Mutating an antibody Fv against mycoredoxin

The target is bacterial mycoredoxin: MIKMYTTSWCPDCVAAKTALKKKGLEFEEIDIEQTEGAAEYVMSVNGGRRSVPTLVYQGDAVSLSNFSRAKLDAYLEKHGLQGA

The starting antibody Fv, with heavy (H:) and light (L:) chains each numbered sequentially, is: VH: EVQLQESGPSLVKPSQTLSLTCSVTGDSVSSHSRSWIRKFPGNKLEYMGYIFVGGSTIYHPSLKSRISITRDTSKNQYYLQLNSVTTEDTATYYCARSLGDYWGQGTSVTVSS VL: DIVLTQSPATLSVTPGDSVSLSCRASQSVHRFLHWYQQKSHESPRLLIKYASRLVSGIPSRFSGSGSGTDFTLSINSVETEDFGMYFCQQDTQSPLTFGGGTKLEIK

Predicted starting complex, target first:
Amino acid sequence: MIKMYTTSWCPDCVAAKTALKKKGLEFEEIDIEQTEGAAEYVMSVNGGRRSVPTLVYQGDAVSLSNFSRAKLDAYLEKHGLQGA
Amino acid sequence: EVQLQESGPSLVKPSQTLSLTCSVTGDSVSSHSRSWIRKFPGNKLEYMGYIFVGGSTIYHPSLKSRISITRDTSKNQYYLQLNSVTTEDTATYYCARSLGDYWGQGTSVTVSS
Amino acid sequence: DIVLTQSPATLSVTPGDSVSLSCRASQSVHRFLHWYQQKSHESPRLLIKYASRLVSGIPSRFSGSGSGTDFTLSINSVETEDFGMYFCQQDTQSPLTFGGGTKLEIK
């Protein structure tokens, strides 16, 4: 299960969610403002930046801030994730 | 009730190492990220660094060569070590949880010969 | 480093006045802007997180607004226990930084 660390106000997060849904991929949303410790985790895996959206799959974290479909596609390809 | 309390020397000589302890009660030291923050004369606050739940650390770039933050879960404590201090390190030192939802009382440290 | 500039440096008021404290960021911090109060001889206390979210237990006379680079802490009808220092702080990226503070003092 892909985890996506997000905020409610983040345009890149909306874009990333939309792109995952179009690919038919399931994901868990974690709002870093609502879940205790989530913002700190995001900082710890992004070199001290609270960068959203951040995807995590099998312990591999990547920031998709400044979202592009190319960034998402590269990450999904790396993990062999295709539409269900 | 979550509480944090700093302890350590109040006077350190230049070139020595400043060592401070934060004693945590009311939760586990490893359940949250932990930070050290200092307040200089003149009310300037500076985040010195963090130790995250997973044990990794991030330090202020200006301190990176001489700072260490560690923790000991068996004692429920975490520590600041600052090497090669100068008079510019004179400050009140605070330990804090997470984004600063809990702070210790602070301990005043003077660096002077 | 992201510089946070607070103004005014000192604000002298009578209890019952309403006040606004300003914080400007040198670059966008989105909503990762938090406000702290520090009274004399006390440690800082978190008042507002994420620009506008009041922390549990903080009186409702405190409120925050803004996003991006311009932020305001408002105190509606200042009480005597509110005098002290107020700091804004960003946690968008390391190093985490504080503003220089605003001193709220009795007139």
């Amino acid at each position: 299960m892909i985890k996506m660390y997000t905020t409610s106000w983040c345009p890149d997060c909306v874009a990333a969610k939309t792109a995952l849904k179009k690919k038919g991929l399931e994901f868990e949303e974690i709002d870093i403002e609502q879940t205790e410790g989530a913002a700190e985790y995001v900082m710890s895996v992004n070199g001290g930046r609270r960068s959203v959206p951040t995807l995590v799959y099998q312990g591999d974290a990547v920031s998709l801030s400044n979202f592009s479909r190319a960034k998402l596609d590269a990450y999904l390809e790396k993990h062999g994730l295709q539409g269900a | 009730e979550v509480q944090l309390q700093e302890s350590g020397p109040s006077l350190v000589k230049p070139s020595q190492t400043l060592s401070l302890t934060c004693s945590v009660t009311g939760d586990s030291v490893s359940s949250h990220s932990r930070s050290w923050i200092r307040k200089f004369p003149g009310n300037k606050l500076e985040y010195m660094g963090y130790i995250f739940v997973g044990g990794s650390t991030i330090y202020h770039p200006s301190l990176k060569s001489r700072i260490s933050i560690t923790r000991d879960t068996s004692k429920n404590q975490y520590y600041l070590q600052l090497n090669s201090v100068t008079t510019e390190d004179t400050a009140t030192y605070y330990c804090a949880r997470s984004l600063g939802d809990y702070w210790g009382q602070g301990t005043s440290v003077t660096v002077s010969s | 480093d992201i510089v946070l500039t607070q103004s005014p440096a000192t604000l002298s008021v009578t209890p019952g006045d309403s006040v606004s404290l300003s914080c400007r960021a040198s670059q966008s911090v989105h909503r990762f802007l938090h406000w702290y109060q520090q009274k004399s001889h006390e440690s800082p206390r978190l008042l507002i997180k994420y620009a506008s979210r009041l922390v549990s237990g903080i009186p409702s006379r405190f409120s925050g607004s803004g996003s991006g680079t311009d932020f305001t802490l408002s105190i509606n009808s200042v009480e005597t226990e509110d005098f002290g220092m107020y700091f804004c702080q960003q946690d968008t990226q390391s190093p985490l930084t504080f503003g220089g503070g605003t001193k709220l003092e009795i007139k």

All structures and binding outcomes here are computed predictions, and none comes from an experiment.

What does H:His32Phe + H:Phe52Leu do to the starting design, our first baseline? It brings a large predicted loss. In the baseline, H:His32 hydrogen-bonds to the target's Glu36, and H:Phe52 lies against Glu40, Met43 and Ser44 on a helix (unprefixed residues always belong to the target). Phenylalanine cannot make that hydrogen bond and leucine offers less surface, but the variant has no reliable modelled pose to test either explanation.

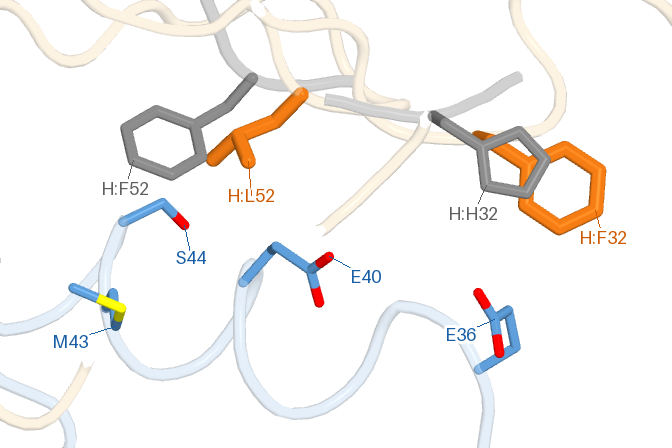
H:His32Phe + H:Phe52Leu beside Glu36, Glu40, Met43 and Ser44, with old side chains gray, new ones orange and target residues blue. Dashes in these pictures mark polar contacts in a single prediction; the description keeps to bonds found in a majority of the models.

How does L:His30Phe + L:Ser94Leu compare? Predicted affinity is much lower. L:His30 normally touches Trp9, while L:Ser94 sits against Gly48 in a backbone-to-backbone hydrogen bond. Leucine may be too bulky for so close an approach, though the new complex is too uncertain to say.

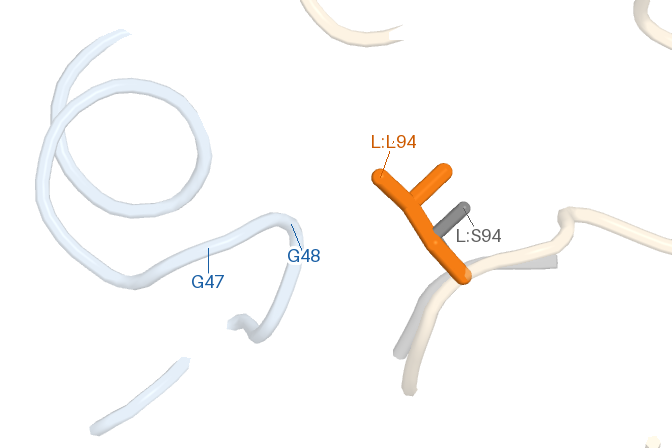
L:Ser94Leu near Gly47 and Gly48.

What about H:Phe52Tyr + L:Tyr50Ile? The pair underperforms in silico. It adds a hydroxyl to the ring facing the helix and removes the CDR-L2 ring that rests against Glu33. The model cannot place this variant with confidence, so either mutation could be responsible.

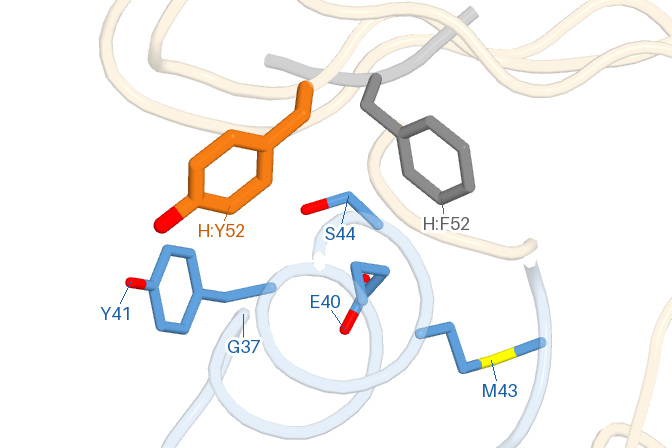
H:Phe52Tyr with Gly37, Glu40, Tyr41, Met43 and Ser44.

And H:Phe52Trp + L:Arg31Val? The predicted loss is large. Tryptophan needs more room against the helix than phenylalanine, and valine lacks the long side chain that L:Arg31 lays against Trp9. Both are plausible costs, but no dependable pose emerges.

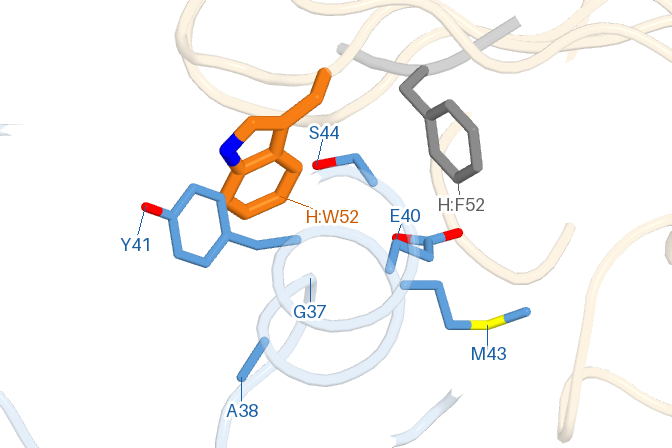
H:Phe52Trp with Gly37, Ala38, Glu40, Tyr41, Met43 and Ser44.

What happens in CDR-L3 with L:Thr92Asn + L:Gln93Lys? Predicted affinity is about the same, and the baseline stands. L:Asn92 keeps the backbone hydrogen bond to Arg50, which needs no particular side chain. L:Lys93 lies along Arg49 as glutamine did, suggesting that another long, flexible residue can serve there.

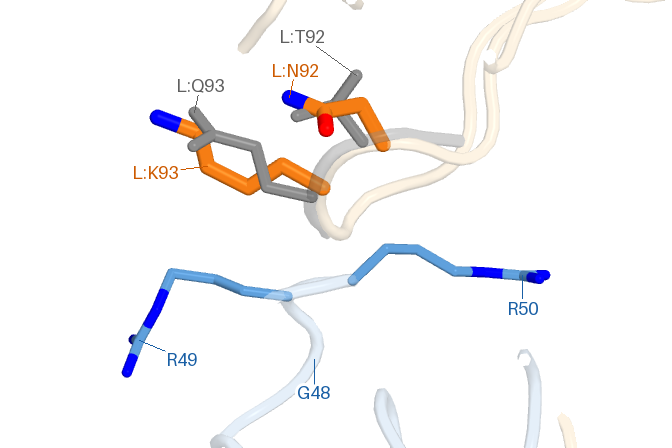
L:Thr92Asn + L:Gln93Lys beside Gly48, Arg49 and Arg50.

Where does L:Tyr50Ala + L:Ser94Asp land? It falls below the baseline in silico, with no trustworthy pose. Alanine gives up the ring beside Glu33, and aspartate puts a charge where serine nestles against Gly48. Each position has now figured in two predicted losses, though always alongside another mutation.

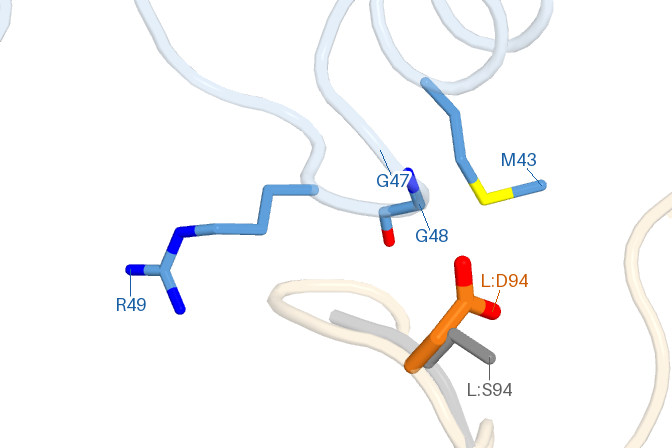
L:Ser94Asp, overlaid on the baseline pose, with Met43, Gly47, Gly48 and Arg49.

What comes of L:Phe32Trp + L:Thr92Glu? A large predicted gain makes this the new baseline. L:Trp32 keeps phenylalanine's contacts with Trp9 and Arg50, gives up Ile32, and hydrogen-bonds to Glu33, which its ring NH makes possible. L:Glu92 retains the backbone bond to Arg50 and adds a salt bridge to Arg49, while neighboring L:Asp91 loses some packing against Arg50. Both mutations add a well-matched polar interaction, so the credit cannot be divided.

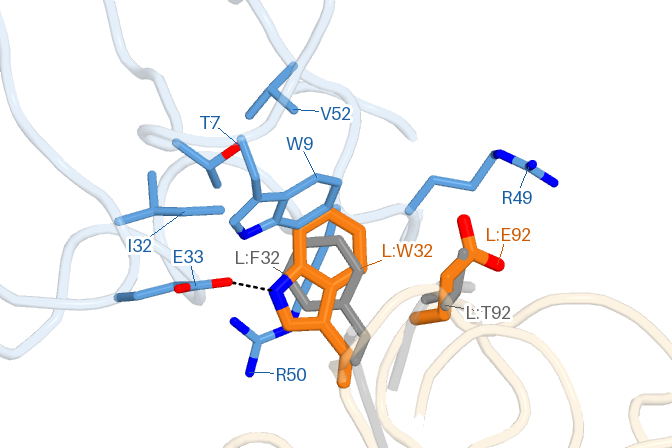
L:Phe32Trp + L:Thr92Glu among Thr7, Trp9, Ile32, Glu33, Arg49, Arg50 and Val52.

Does H:Ser98Arg in CDR-H3 change the picture? Predicted affinity hardly moves, and the mutation is not kept. Serine makes only light contact with Glu40, whereas arginine presses against it and forms salt bridges to both Glu36 and Glu40. However, H:His32 loses its hydrogen bond to Glu36. That trade, or the cost of drawing charges out of water, may cancel the benefit.

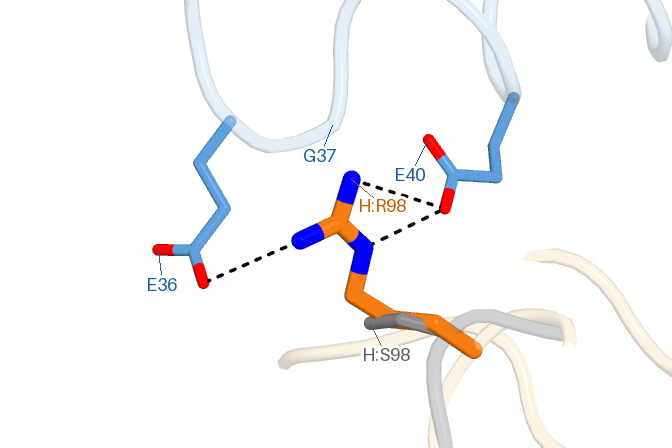
H:Ser98Arg with Glu36, Gly37 and Glu40.

How does H:Phe52Leu + L:Arg53Tyr fare? It underperforms badly in silico. Leucine still touches Glu40 but no longer Met43 or Ser44, and tyrosine makes no lasting contact where L:Arg53 hydrogen-bonded to the Glu33 backbone. Glu36 also loses its hydrogen bond from H:His32 and its salt bridge with H:Arg97, hinting that the heavy chain shifts.

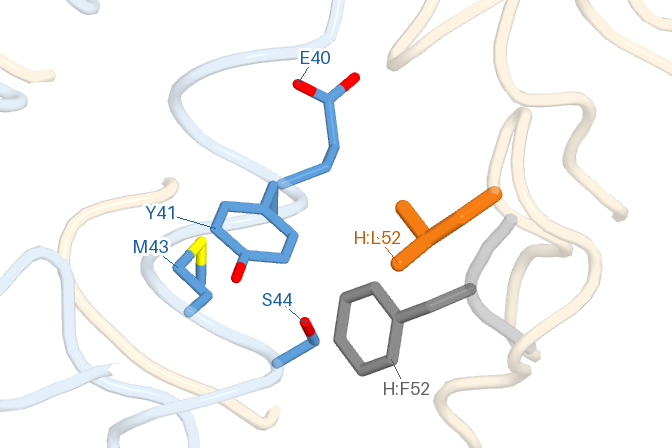
H:Phe52Leu against Glu40, Tyr41, Met43 and Ser44.

What if the pairing is H:Phe52Leu + L:Glu92Asp? Predicted affinity drops steeply. Aspartate keeps the backbone bond to Arg50 but loses the Arg49 salt bridge, probably because it is one carbon shorter. Leucine again touches only Glu40, H:His32 and H:Arg97 lose their bonds to Glu36, and H:Leu99 leaves Met43. New contacts from H:Tyr50, H:Ile58 and H:Ser98 apparently do not compensate.

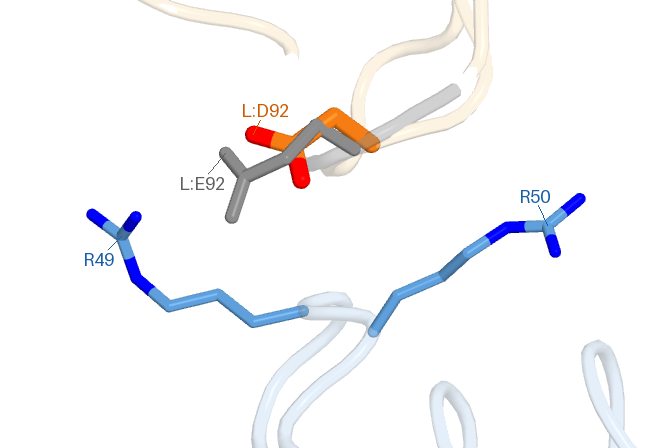
L:Glu92Asp beside Arg49 and Arg50.

What is the effect of L:His30Tyr + L:Val55Glu? The result is a predicted gain, and both mutations join the baseline. L:Tyr30 meets Trp9 as histidine did, and its larger ring may cover the indole better. Neither residue at L:55 stays in contact with the target, and H:Ser33 slips away from Glu40. Tyrosine is the more obvious candidate, but the contacts do not settle the cause.

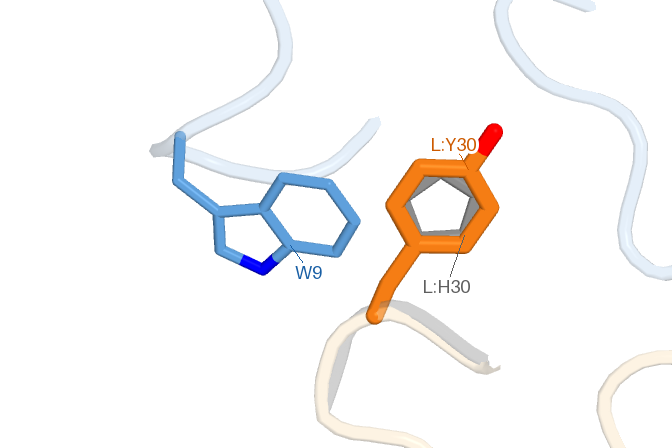
L:His30Tyr next to Trp9.

How about H:Phe52Leu + H:Ser56Lys, both in CDR-H2? Predicted affinity is lower. Lysine rests against Ser44, which serine only grazed, and hydrogen-bonds to its backbone. Leucine, though, again contacts only Glu40. H:His32 and H:Arg97 lose their bonds to Glu36, and H:Ser98 switches its hydrogen bond from Glu40 to Glu36. The recurring pattern suggests that H:Phe52 helps position the whole heavy chain.

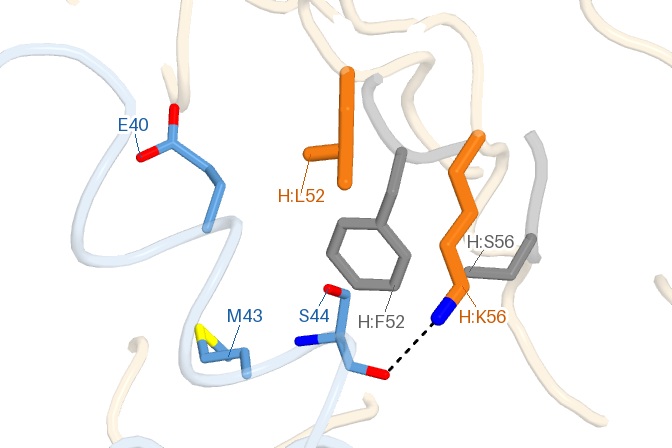
H:Phe52Leu + H:Ser56Lys with Glu40, Met43 and Ser44.

What does H:Leu99Phe do alone? It outperforms the baseline in silico and replaces it. Like leucine, this CDR-H3 phenylalanine contacts Glu40 and Met43, while H:Ser33 regains Glu40 and H:Phe52 lets go of Met43. The gain belongs to this one mutation, perhaps because a broad ring fits better against methionine and the carbon stem of glutamate.

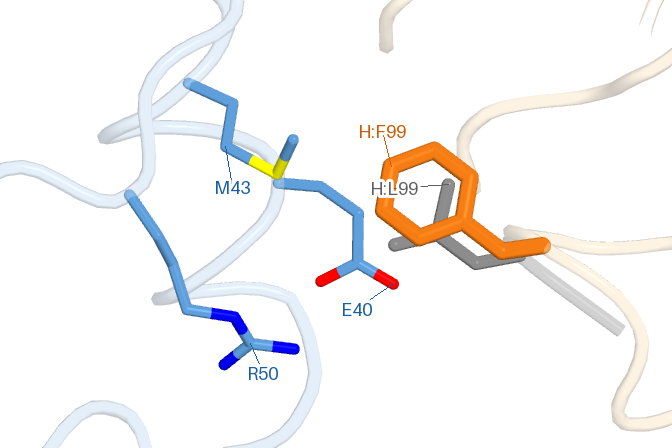
H:Leu99Phe among Glu40, Met43 and Arg50.

Does H:Ser33Ala in CDR-H1 make a difference? The prediction is essentially level, so serine stays. Alanine still touches Glu40 and adds a hydrogen bond to it from the backbone, while L:Tyr50 loses packing against Arg50. The serine hydroxyl appears dispensable.

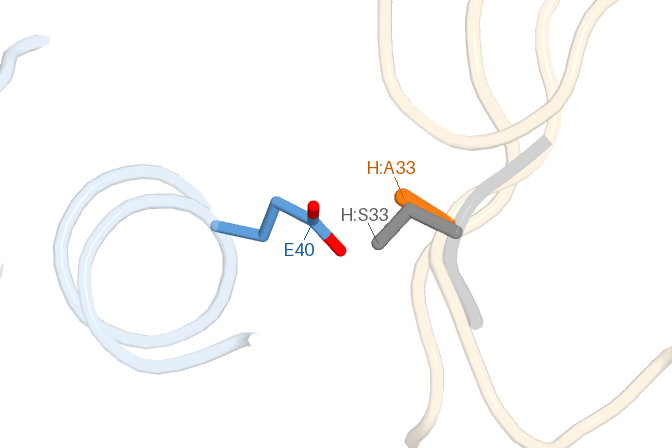
H:Ser33Ala beside Glu40.

And L:Gln93Pro? It causes a large predicted loss. Glutamine lies along Arg49, but proline merely brushes Gly48 and Arg49, and L:Tyr50 loses both its hydrogen bond and its packing with Arg50. Since lysine was tolerated here earlier, the trouble is probably proline's short reach or the constraint it puts on a loop that binds through its backbone.

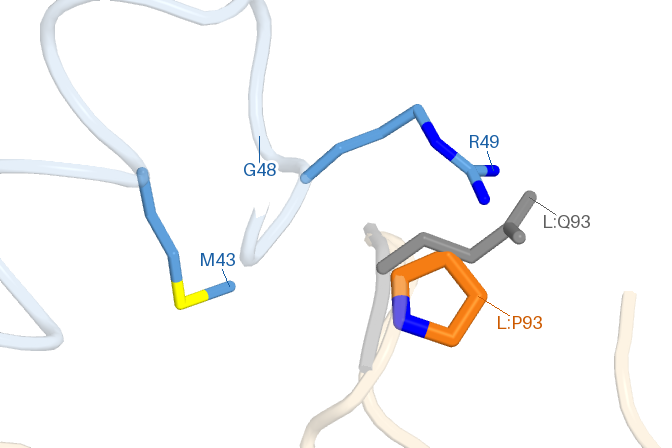
L:Gln93Pro with Met43, Gly48 and Arg49.

What follows from H:Ser33Gly + H:Phe52Asn? Predicted affinity falls far below the baseline. Both positions lose contact with Glu40, although asparagine hydrogen-bonds to Ser44 and H:Tyr50 moves against Glu40. H:His32 and H:Arg97 lose their bonds to Glu36, and H:Ser98 its bond to Glu40. This resembles the H:Leu52 designs, pointing to the missing ring, though glycine may contribute.

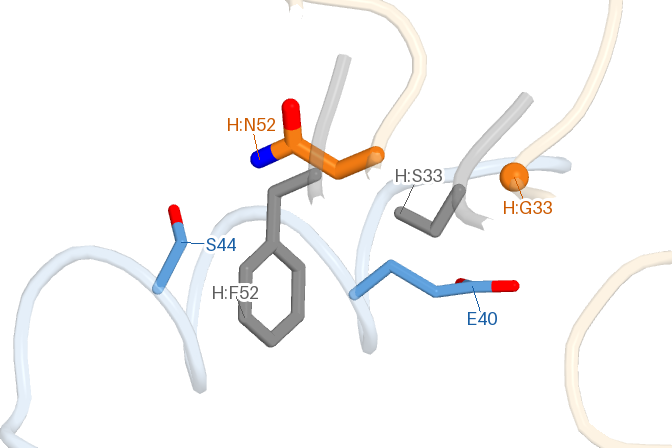
H:Ser33Gly + H:Phe52Asn near Glu40 and Ser44.

How does H:Ser33Pro + L:His34Arg turn out? The model predicts a large loss. Proline still touches Glu40, but H:Phe52 and H:Ser98 lose their hold on it, and the negative H:Asp101 now sits near Glu40 instead of Glu36. Where L:His34 only skimmed Arg50, arginine brings a second positive charge close. Repulsion and a distorted CDR-H1 are both possible causes.

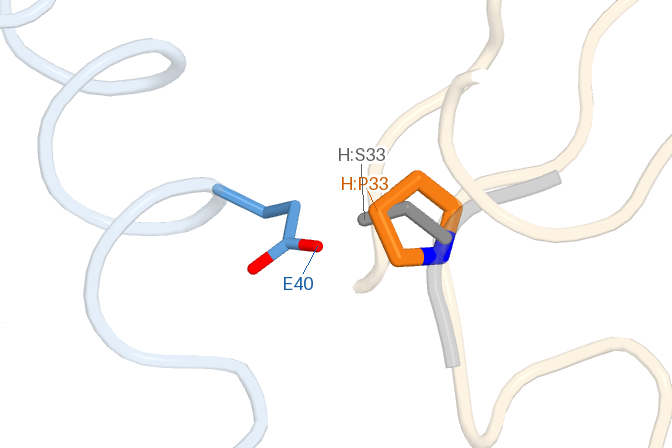
H:Ser33Pro beside Glu40.

The best design overall carries H:Leu99Phe + L:His30Tyr + L:Phe32Trp + L:Val55Glu + L:Thr92Glu. It has a confidently modelled interface and far higher predicted affinity than the start.

Its sequence is: VH: EVQLQESGPSLVKPSQTLSLTCSVTGDSVSSHSRSWIRKFPGNKLEYMGYIFVGGSTIYHPSLKSRISITRDTSKNQYYLQLNSVTTEDTATYYCARSFGDYWGQGTSVTVSS VL: DIVLTQSPATLSVTPGDSVSLSCRASQSVYRWLHWYQQKSHESPRLLIKYASRLESGIPSRFSGSGSGTDFTLSINSVETEDFGMYFCQQDEQSPLTFGGGTKLEIK

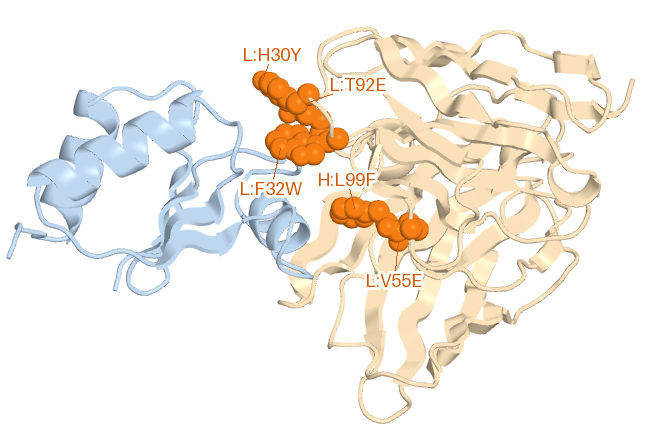
The whole final complex, with mycoredoxin pale blue, the Fv pale orange and the mutated side chains as orange spheres.

On the light chain, the predictions favor aromatic rings around Trp9 and acids facing the target's arginines. L:Tyr30, L:Arg31 and L:Trp32 surround Trp9, and the last two also bond to Glu33, as L:Arg53 does to its backbone. L:Asp91 pairs with Arg50, L:Tyr50 spans Glu33 and Arg50, and L:92 appears to need glutamate's length to reach Arg49. A long, flexible residue at L:93 and serine at L:94 suit the backbone pairing of CDR-L3 with the Gly48 to Arg50 loop.

On the heavy chain, they favor phenylalanines at H:52 and H:99 against the helix bearing Glu40, Met43 and Ser44, with serine or alanine at H:33. H:His32 and H:Arg97 hold Glu36, and H:Ser98 serves Glu40 about as well as arginine does.

The clearest thing to avoid is proline at L:93. Every design replacing H:Phe52 also shows a predicted loss, as do those replacing L:Tyr50 or L:Ser94, putting glycine or proline at H:33, or setting arginine beside Arg50 at L:34. Those changes all come in pairs, so the warnings against them are less certain.